# Fitting a Minibinder to a Ferredoxin Family Protein

The site on this ferredoxin family protein posed a problem of mixed chemistry. Hydrophobic side chains lay among backbone polar groups, a histidine and several basic residues. A binder had to cover the nonpolar surface without burying polar atoms that lacked partners.

Target sequence: MSEEKLYAGIPRREIPWYPRINYELCIGCGQCYNFCPHGVYEWDEEKDRPVVVNPYECVIGCVACGKICDQDAISFPKKEEINDLIKRLREKYAHEKGGSGPGG

Starting binder, 91 residues: PSYYEILEKLKKFLEEDQIIDAANTYEVLLEKVKDESPKAKKYLEANKDKSSIIIEKGVENLDLSEEEKEKVREAKEDMKKIIKDIEKELN

A model of the two together, with the target as the first chain:
């Protein structure tokens, strides 16, 4: 069984870098959905607003859609916290040899 | 967003040395204007690998090789040059 998407040898799903939408601020302008080329967003036609459906397609470190949003409705984790997490995960996976991780 | 808005954001990301954001915004710009700018279409196809290294290696605590650092620097300069070409074609 092959591993899923990797980032620098780390399973991408272990790195929580993706946009988070505050729907109290979002006005449904569609700029983030139309801007992002990676399929992170889909459009909810019933509620006329963006939805993050593929969070792990977000490029780690990218905040461009948040800078595009005039309502400041999109937030990201702090880059320093994500960098620290990635450093720890790289050390973890650099030392992993079969059988030492969670049973799987 | 309009191509003008995307272009203005790209220029600001480059000025502030926010390279990950610049690389993503650059790809968005090229895709948005490729049907109106033949150079944008060609740059999108020819330079995708340079932008990919920025996107894949953009987390600051990754150790980039000297070759990778050179590719990042080249991609930054290419983005600046391509912006000028696209502006000229769309005026």
């Amino acid at each position: 069984m092959s591993e899923e998407k990797l980032y620098a040898g780390i399973p991408r799903r272990e790195i929580p870098w993706y946009p988070r939408i505050n729907y109290e601020l979002c006005i449904g302008c569609g700029q983030c959905y139309n801007f992002c080329p990676h399929g992170v967003y889909e459009w909810d036609e019933e509620k006329d607003r963006p939805v993050v459906v593929n969070p792990y397609e977000c490029v780690i470190g990218c905040v461009a859609c948040g800078k595009i949003c005039d309502q400041d409705a999109i937030s990201f984790p702090k880059k320093e916290e994500i960098n620290d997490l990635i450093k720890r995960l790289r050390e973890k996976y650099a030392h992993e040899k079969g059988g030492s991780g969670p049973g799987g | 967003p309009s191509y003008y808005e995307i272009l203005e954001k790209l220029k600001k990301f480059l000025e502030e040395d926010q390279i990950i954001d610049a690389a993503n915004t650059y790809e968005v710009l090229l895709e948005k204007v490729k049907d109106e700018s033949p150079k944008a279409k060609k740059y999108l196809e020819a330079n995708k690998d340079k932008s990919s290294i920025i996107i894949e290696k953009g987390v600051e605590n990754l150790d980039l090789s000297e070759e990778e650092k050179e590719k990042v620097r080249e991609a930054k300069e290419d983005m600046k040059k391509i912006i000028k070409d696209i502006e000229k074609e769309l005026n």

Nothing was measured in the laboratory; all structures and outcomes were computed. Each variant was built from and compared with the parent sequence, the best design up to that point. All edits were in the binder.

## 1. Positions 21, 27 and 28

D21M/E27D/V28I was predicted to be unfavorable and was discarded. Binder Asp21 had hydrogen-bonded to the backbone of target Val63 and Ala64, while Val28 lay against target Phe35 and Pro37 and Glu27 grazed target His38. Methionine could not have kept those hydrogen bonds, a plausible cost, but the variant gave no reliable complex to inspect.

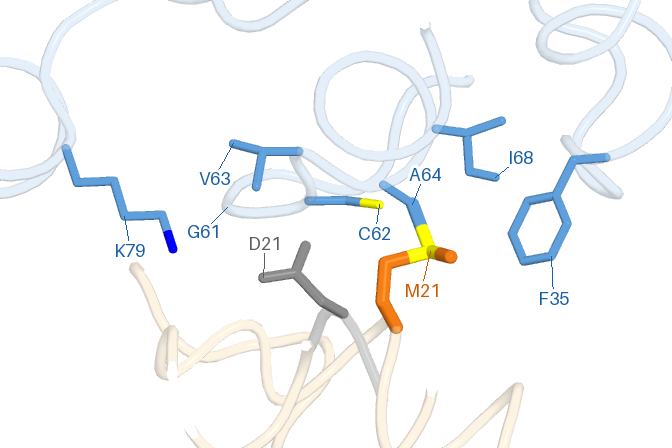
D21M near target Val63 and Ala64, with the old side chain gray, the new one orange and target residues blue. Dashes in these pictures mark polar contacts in a single prediction; only those that persist from model to model count as bonds in the text.

## 2. Positions 60 and 62

With E60D/L62A, the binder was predicted to bind much more tightly, and this became the parent sequence. Both loop side chains were shortened. Asp60 brushed target Lys79 as well as Asn83, while Ala62 gave up leucine's faint contacts with target Tyr7 and Arg90. Binder Val59 also lost a backbone hydrogen bond to target Tyr7. These contacts did not explain so large a gain.

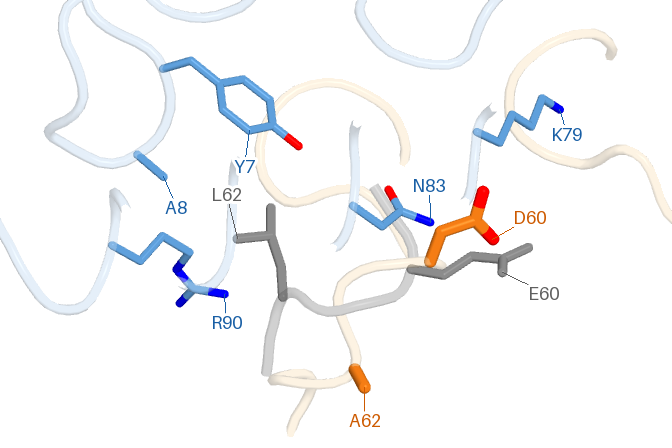
E60D/L62A with target Tyr7, Lys79, Asn83 and Arg90.

## 3. Positions 9, 13 and 56

In silico, K9M/F13W/E56V looked like a step down and was dropped. Met9 exchanged lysine's hydrogen bond to the target Lys67 backbone for contact with target Ala64. Trp13 kept phenylalanine's partners, and Val56 made only glancing contacts. Binder Pro1 and Ile55 lost contacts while Gly58 and Val59 gained some, suggesting that the binder had shifted.

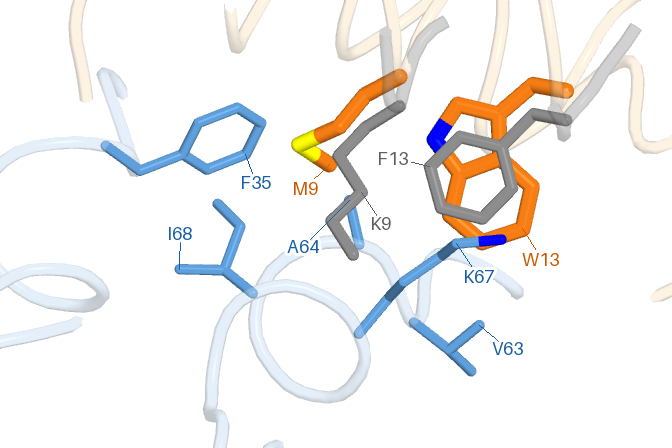
K9M/F13W beside target Ala64, Lys67 and Ile68.

## 4. Positions 56 and 60

Against this target, E56Y/D60S was computed to be strongly unfavorable, yielded no dependable model and was rejected. Binder Glu56 had only skimmed target Tyr7, and Asp60 target Lys79 and Asn83. Removing two negative charges near a basic surface may have mattered more than those light contacts implied.

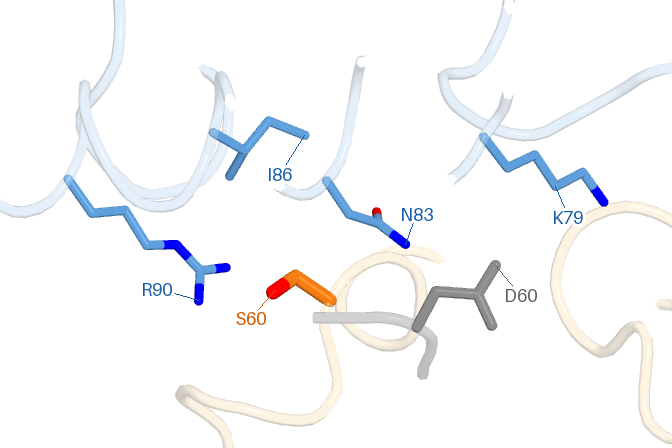
D60S near target Lys79, Asn83 and Arg90.

## 5. Positions 56 and 60

Once E56T/D60Q was introduced, predicted binding was far weaker, so the parent sequence stayed. The same two peripheral carboxylates were replaced, this time by small or flexible polar groups, and again the binder could not be placed reliably. Charge loss was common to both variants, although neither separated the positions.

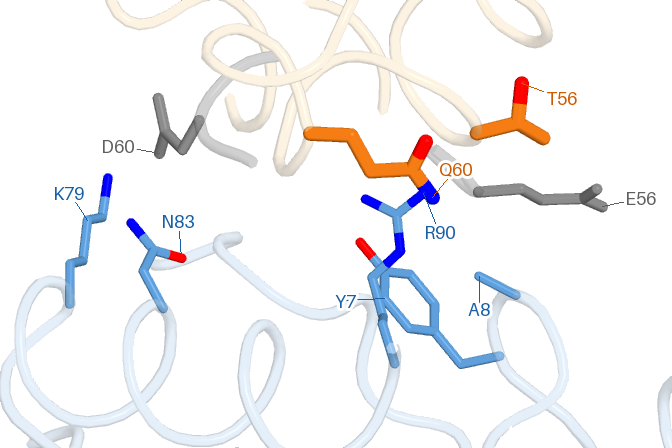
E56T/D60Q laid onto the earlier design's pose, with target Tyr7, Lys79 and Asn83.

## 6. Positions 9, 43 and 85

K9M/Y43K/D85E looked worse in the model and was not kept. Met9 again lacked the hydrogen bond to the target Lys67 backbone, though it reached target Phe35, Ala64 and Ile68. Binder positions 43 and 85 lay outside the interface. Wider hydrophobic contact had brought no net benefit, but the distant edits could have contributed.

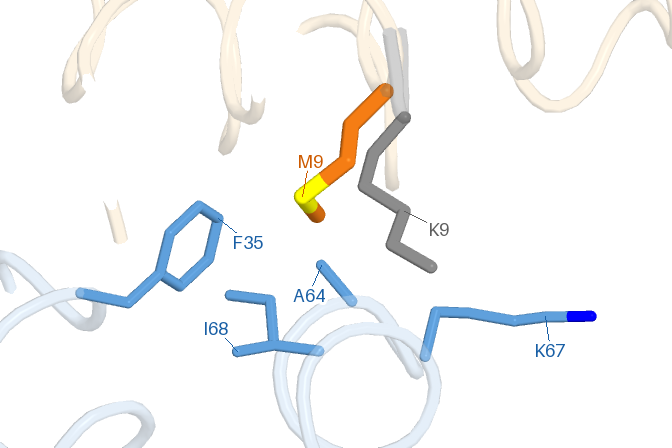
K9M among target Phe35, Ala64, Lys67 and Ile68.

## 7. Positions 9, 12 and 28

K9L/K12E/V28S was predicted to be favorable and became the parent sequence. Leu9 rested against target Lys67 and Ile68, showing that lysine's hydrogen bond was dispensable in this combination. Glu12 came lightly against target Lys67, and removing two binder lysines probably eased repulsion there.

Ser28 kept valine's contacts with target Phe35 and Pro37 and added a hydrogen bond to the Phe35 backbone. Binder Glu27 also gained contact with target Pro37. Any of the edits might have helped.

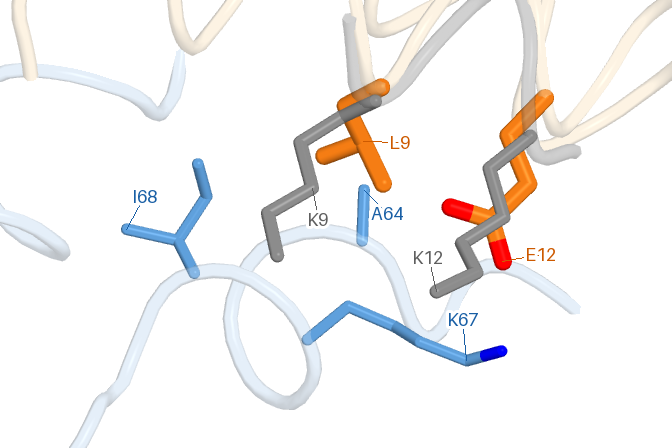
K9L/K12E facing target Lys67 and Ile68.

## 8. Positions 74, 83 and 86

With E74K/I83V/I86V adopted as the parent sequence, the binder was expected to bind more tightly. All three positions lay in helix 4 and made no lasting target contact before or after. A salt bridge appeared between binder Glu16 and target Lys67, perhaps through a small adjustment of the helical bundle.

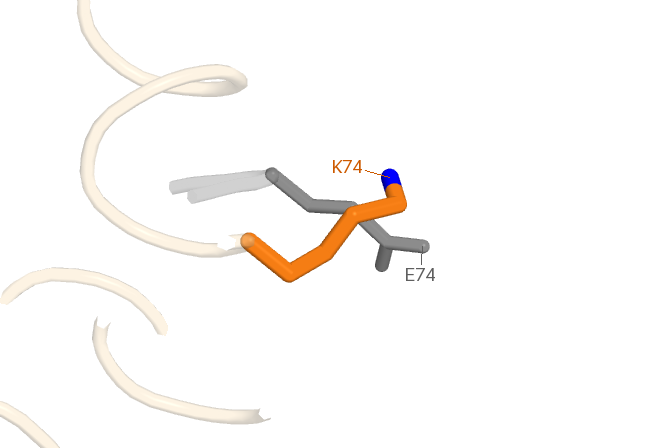
E74K, with no target residue close enough to be drawn.

## 9. Positions 13 and 16

By computation, F13W/E16D looked like a major setback, gave no trustworthy complex and was discarded. Binder Phe13 had lain against target Ala64 and Lys67, with Glu16 pairing with the same lysine. Aspartate may have been too short for that salt bridge, and tryptophan, now in a second losing variant, too bulky.

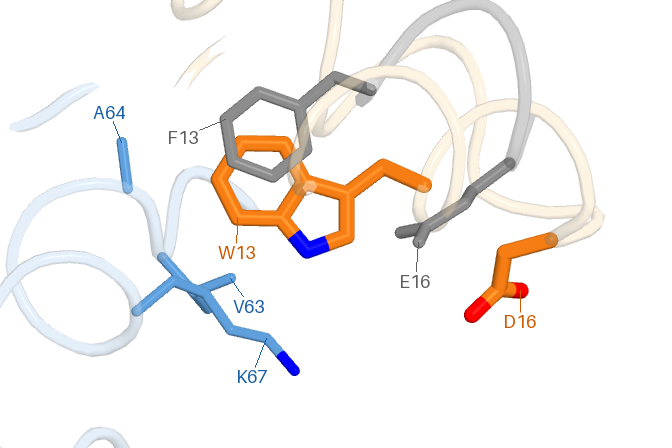
F13W/E16D near target Ala64 and Lys67.

## 10. Positions 25, 28 and 31

The prediction for T25N/S28Y/E31M was strongly unfavorable, and it was rejected without a credible docked structure. Binder Thr25 and Ser28 had both met target Phe35, while Glu31 grazed target Pro37. A tyrosine ring probably could not fit where serine had approached the target backbone.

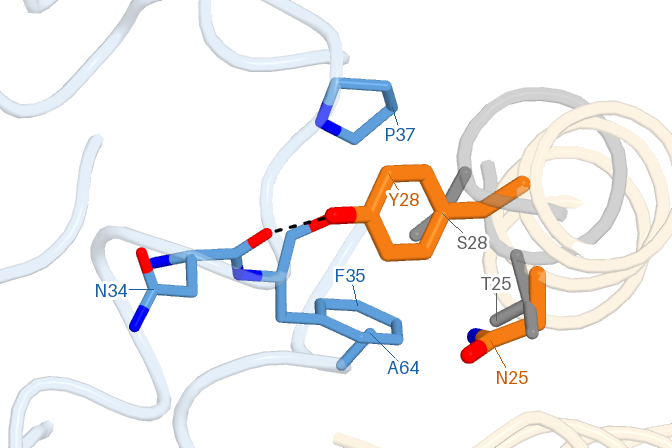
T25N/S28Y beside target Phe35 and Pro37.

## 11. Positions 28 and 31

Once S28N/E31S was made, modelled binding was much looser and the placement uncertain, so the parent sequence remained. Asparagine can donate a hydrogen bond, but may have been too large to reproduce serine's bond to the target Phe35 backbone. The loss of binder Glu31, shared with the previous variant, was another possible cause.

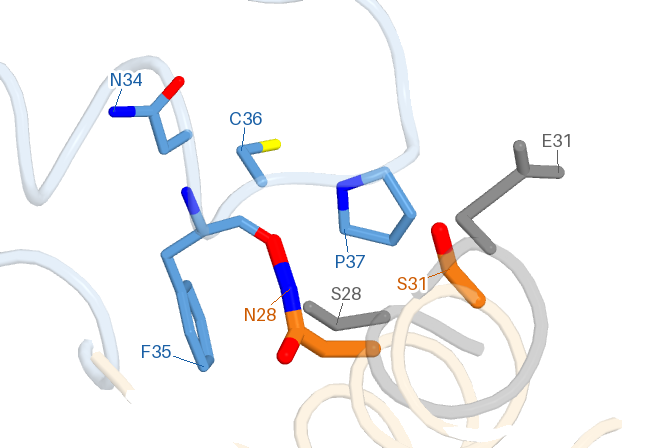
S28N/E31S near target Asn34, Phe35 and Pro37.

## 12. Positions 24, 25 and 32

N24M/T25Y/K32Y looked far worse in silico and was dropped. It removed the side chains through which binder Asn24 hydrogen-bonded to target His38 and Lys32 to the target Asn34 backbone, and added a ring where Thr25 met target Phe35. No reliable structure emerged, but lost polar pairing and crowding were both plausible.

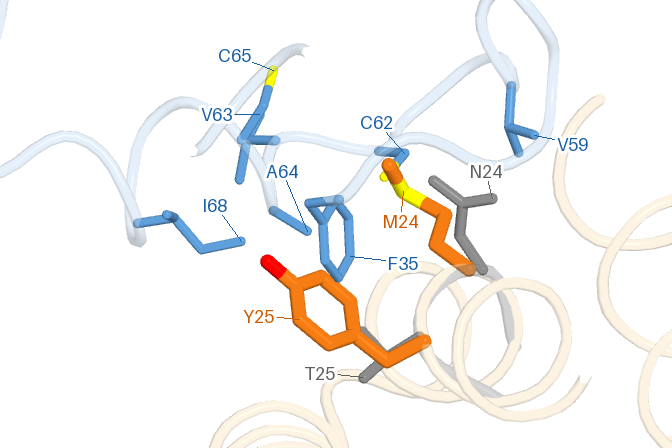
N24M/T25Y laid onto the earlier design's pose, with target Phe35, Val59 and Cys62.

## 13. Positions 25 and 60

T25I/D60M was predicted to be very unfavorable, left the binding geometry unresolved and was not kept. Isoleucine preserved threonine's branching beside target Phe35 but was larger and lacked the hydroxyl. Methionine removed the charge near target Lys79. Both binder positions had figured in earlier losses, so neither could be singled out.

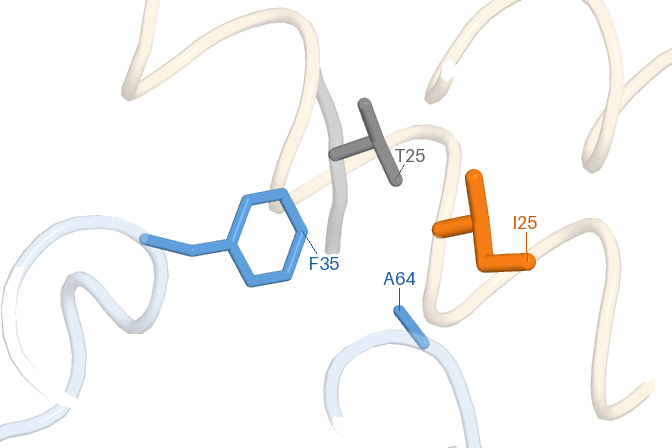
T25I beside target Phe35 and Ala64.

## 14. Positions 13, 18 and 27

With F13L/Q18M/E27S, the binder was expected to hold much more loosely, and the variant was rejected. Leu13 still reached target Lys67 but lost Ala64. Ser27 stayed against target Pro37 without glutamate's hydrogen bond to His38. Met18 gained contact with target Lys67, which evidently did not compensate for the shorter side chains.

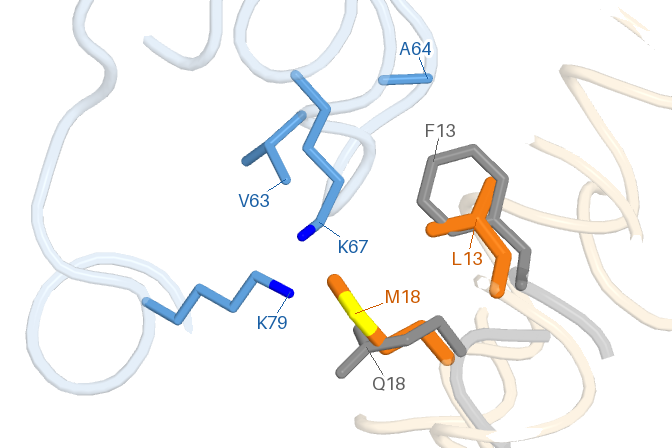
F13L/Q18M with target Ala64, Lys67 and Lys79.

## 15. Positions 9 and 56

In the model, L9I/E56D looked like a downgrade and was set aside. Ile9 kept target Ile68 but lost Lys67, perhaps because branching nearer the backbone altered its reach. Asp56 skimmed target Tyr7 as glutamate had, and binder Lys57 gained a backbone hydrogen bond to that tyrosine.

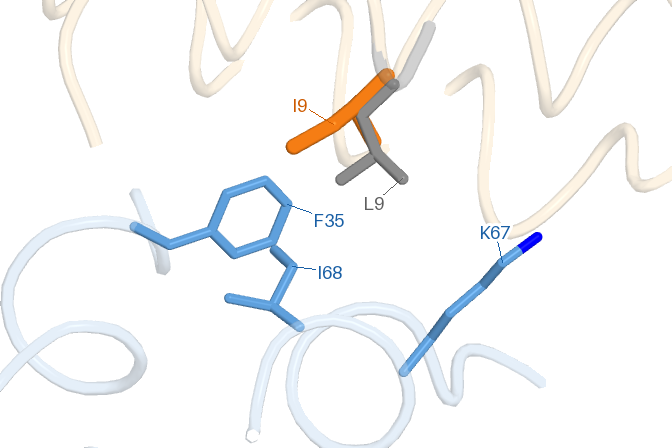
L9I near target Lys67 and Ile68.

## 16. Positions 12, 32 and 60

E12Q/K32L/D60Y was computed to be unfavorable and was discarded. Gln12 withdrew from target Lys67, binder Glu16 lost its salt bridge there, and Leu32 could not hydrogen-bond to the target Asn34 backbone. Tyr60 spread across target Ile60, Gly61, Lys79, Asn83 and Ile86, but the added surface apparently did not repay the polar losses.

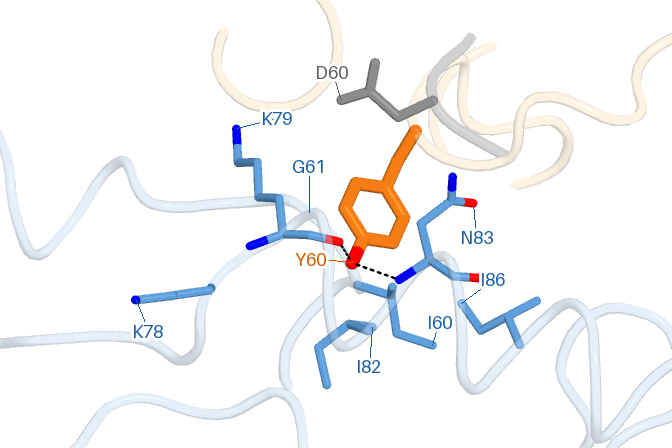
D60Y among target Ile60, Lys79, Asn83 and Ile86.

## 17. Positions 6, 27 and 61

Once I6F/E27L/N61E was introduced, predicted binding fell sharply, so the parent sequence stood. Leu27 retained target Pro37 but lost the hydrogen bond to His38, and Glu61 lost asparagine's bond to target Tyr7. Phe6 met target Phe35 as isoleucine had, yet binder Pro1 left target Gln31, Asn34 and Phe35, possibly displaced by the ring.

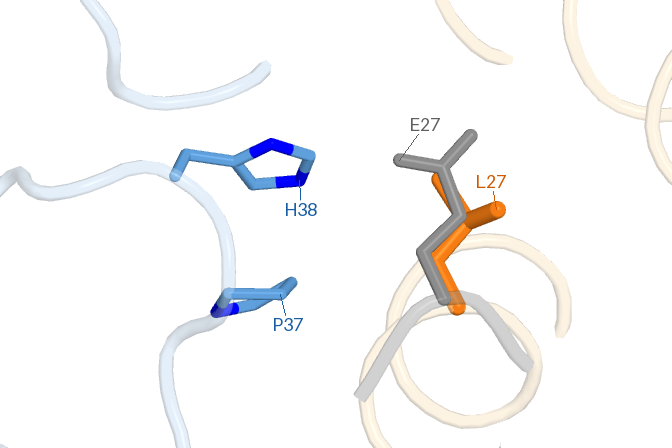
E27L beside target Pro37 and His38.

## 18. Positions 21, 24 and 28

D21H/N24E/S28R looked much poorer by computation, produced no convincing complex and was dropped. The original side chains had hydrogen-bonded, respectively, to the target Val63 and Ala64 backbone, to His38 and to the Phe35 backbone. All the replacements were polar but larger, suggesting that size mattered as well as polarity along helix 2.

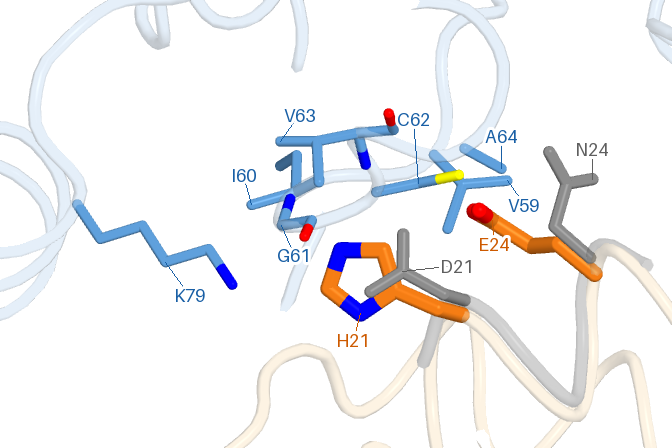
D21H/N24E laid onto the earlier design's pose, with target Cys62, Val63 and Ala64.

## 19. Positions 21 and 62

D21S/A62L was predicted to be favorable and became the parent sequence. Ser21 kept the hydrogen bond to the target Val63 backbone but lost that to Ala64; a neutral hydroxyl may be cheaper to bury than a carboxylate. The restored Leu62 lay against target Tyr7 and made a backbone hydrogen bond to target Arg90. Binder Val59 regained target Tyr7, while Asp63 lost a salt bridge to target Arg90. The two edits' contributions were not separated.

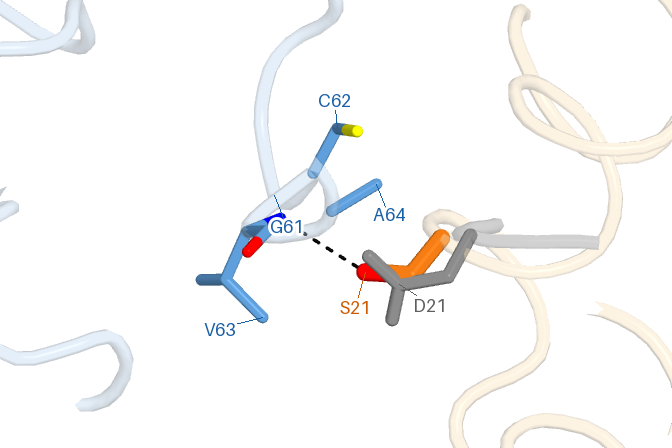
D21S near target Cys62, Val63 and Ala64.

## The resulting design

Variant 19 was the best overall, with a confidently modelled interface and far better predicted binding than the start. It carried K9L/K12E/D21S/V28S/E60D/E74K/I83V/I86V.

Final sequence: PSYYEILELLKEFLEEDQIISAANTYESLLEKVKDESPKAKKYLEANKDKSSIIIEKGVDNLDLSEEEKEKVRKAKEDMKKIVKDVEKELN

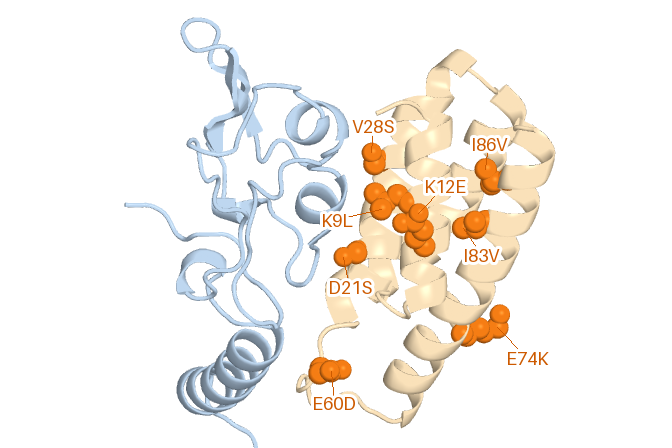
The final complex, with the target pale blue, the binder pale orange and side chains that differ from the start as orange spheres.

## What this target wants from a binder

Because edits came in groups, these preferences were inferences. On binder helix 2, the predictions favored compact polar side chains: Ser21 and Ser28 bonding to the target backbone, Asn24 to target His38, and Thr25 against target Phe35. Longer Glu27 and Lys32 reached target His38 and the Asn34 backbone.

On helix 1, they favored Leu9 and Phe13 over target Ala64, Lys67 and Ile68, with Glu12 and Glu16 complementing the lysine's charge. In the loop after helix 3, the best model had binder Val59 and Leu62 against target Tyr7 and kept Asp60.

The predictions disfavored variants that enlarged positions 21, 24, 25 or 28, resized Phe13, removed the hydrogen bonds to target His38, or neutralized binder positions 56 and 60. Added hydrophobic contact generally did not make up for a lost polar partner.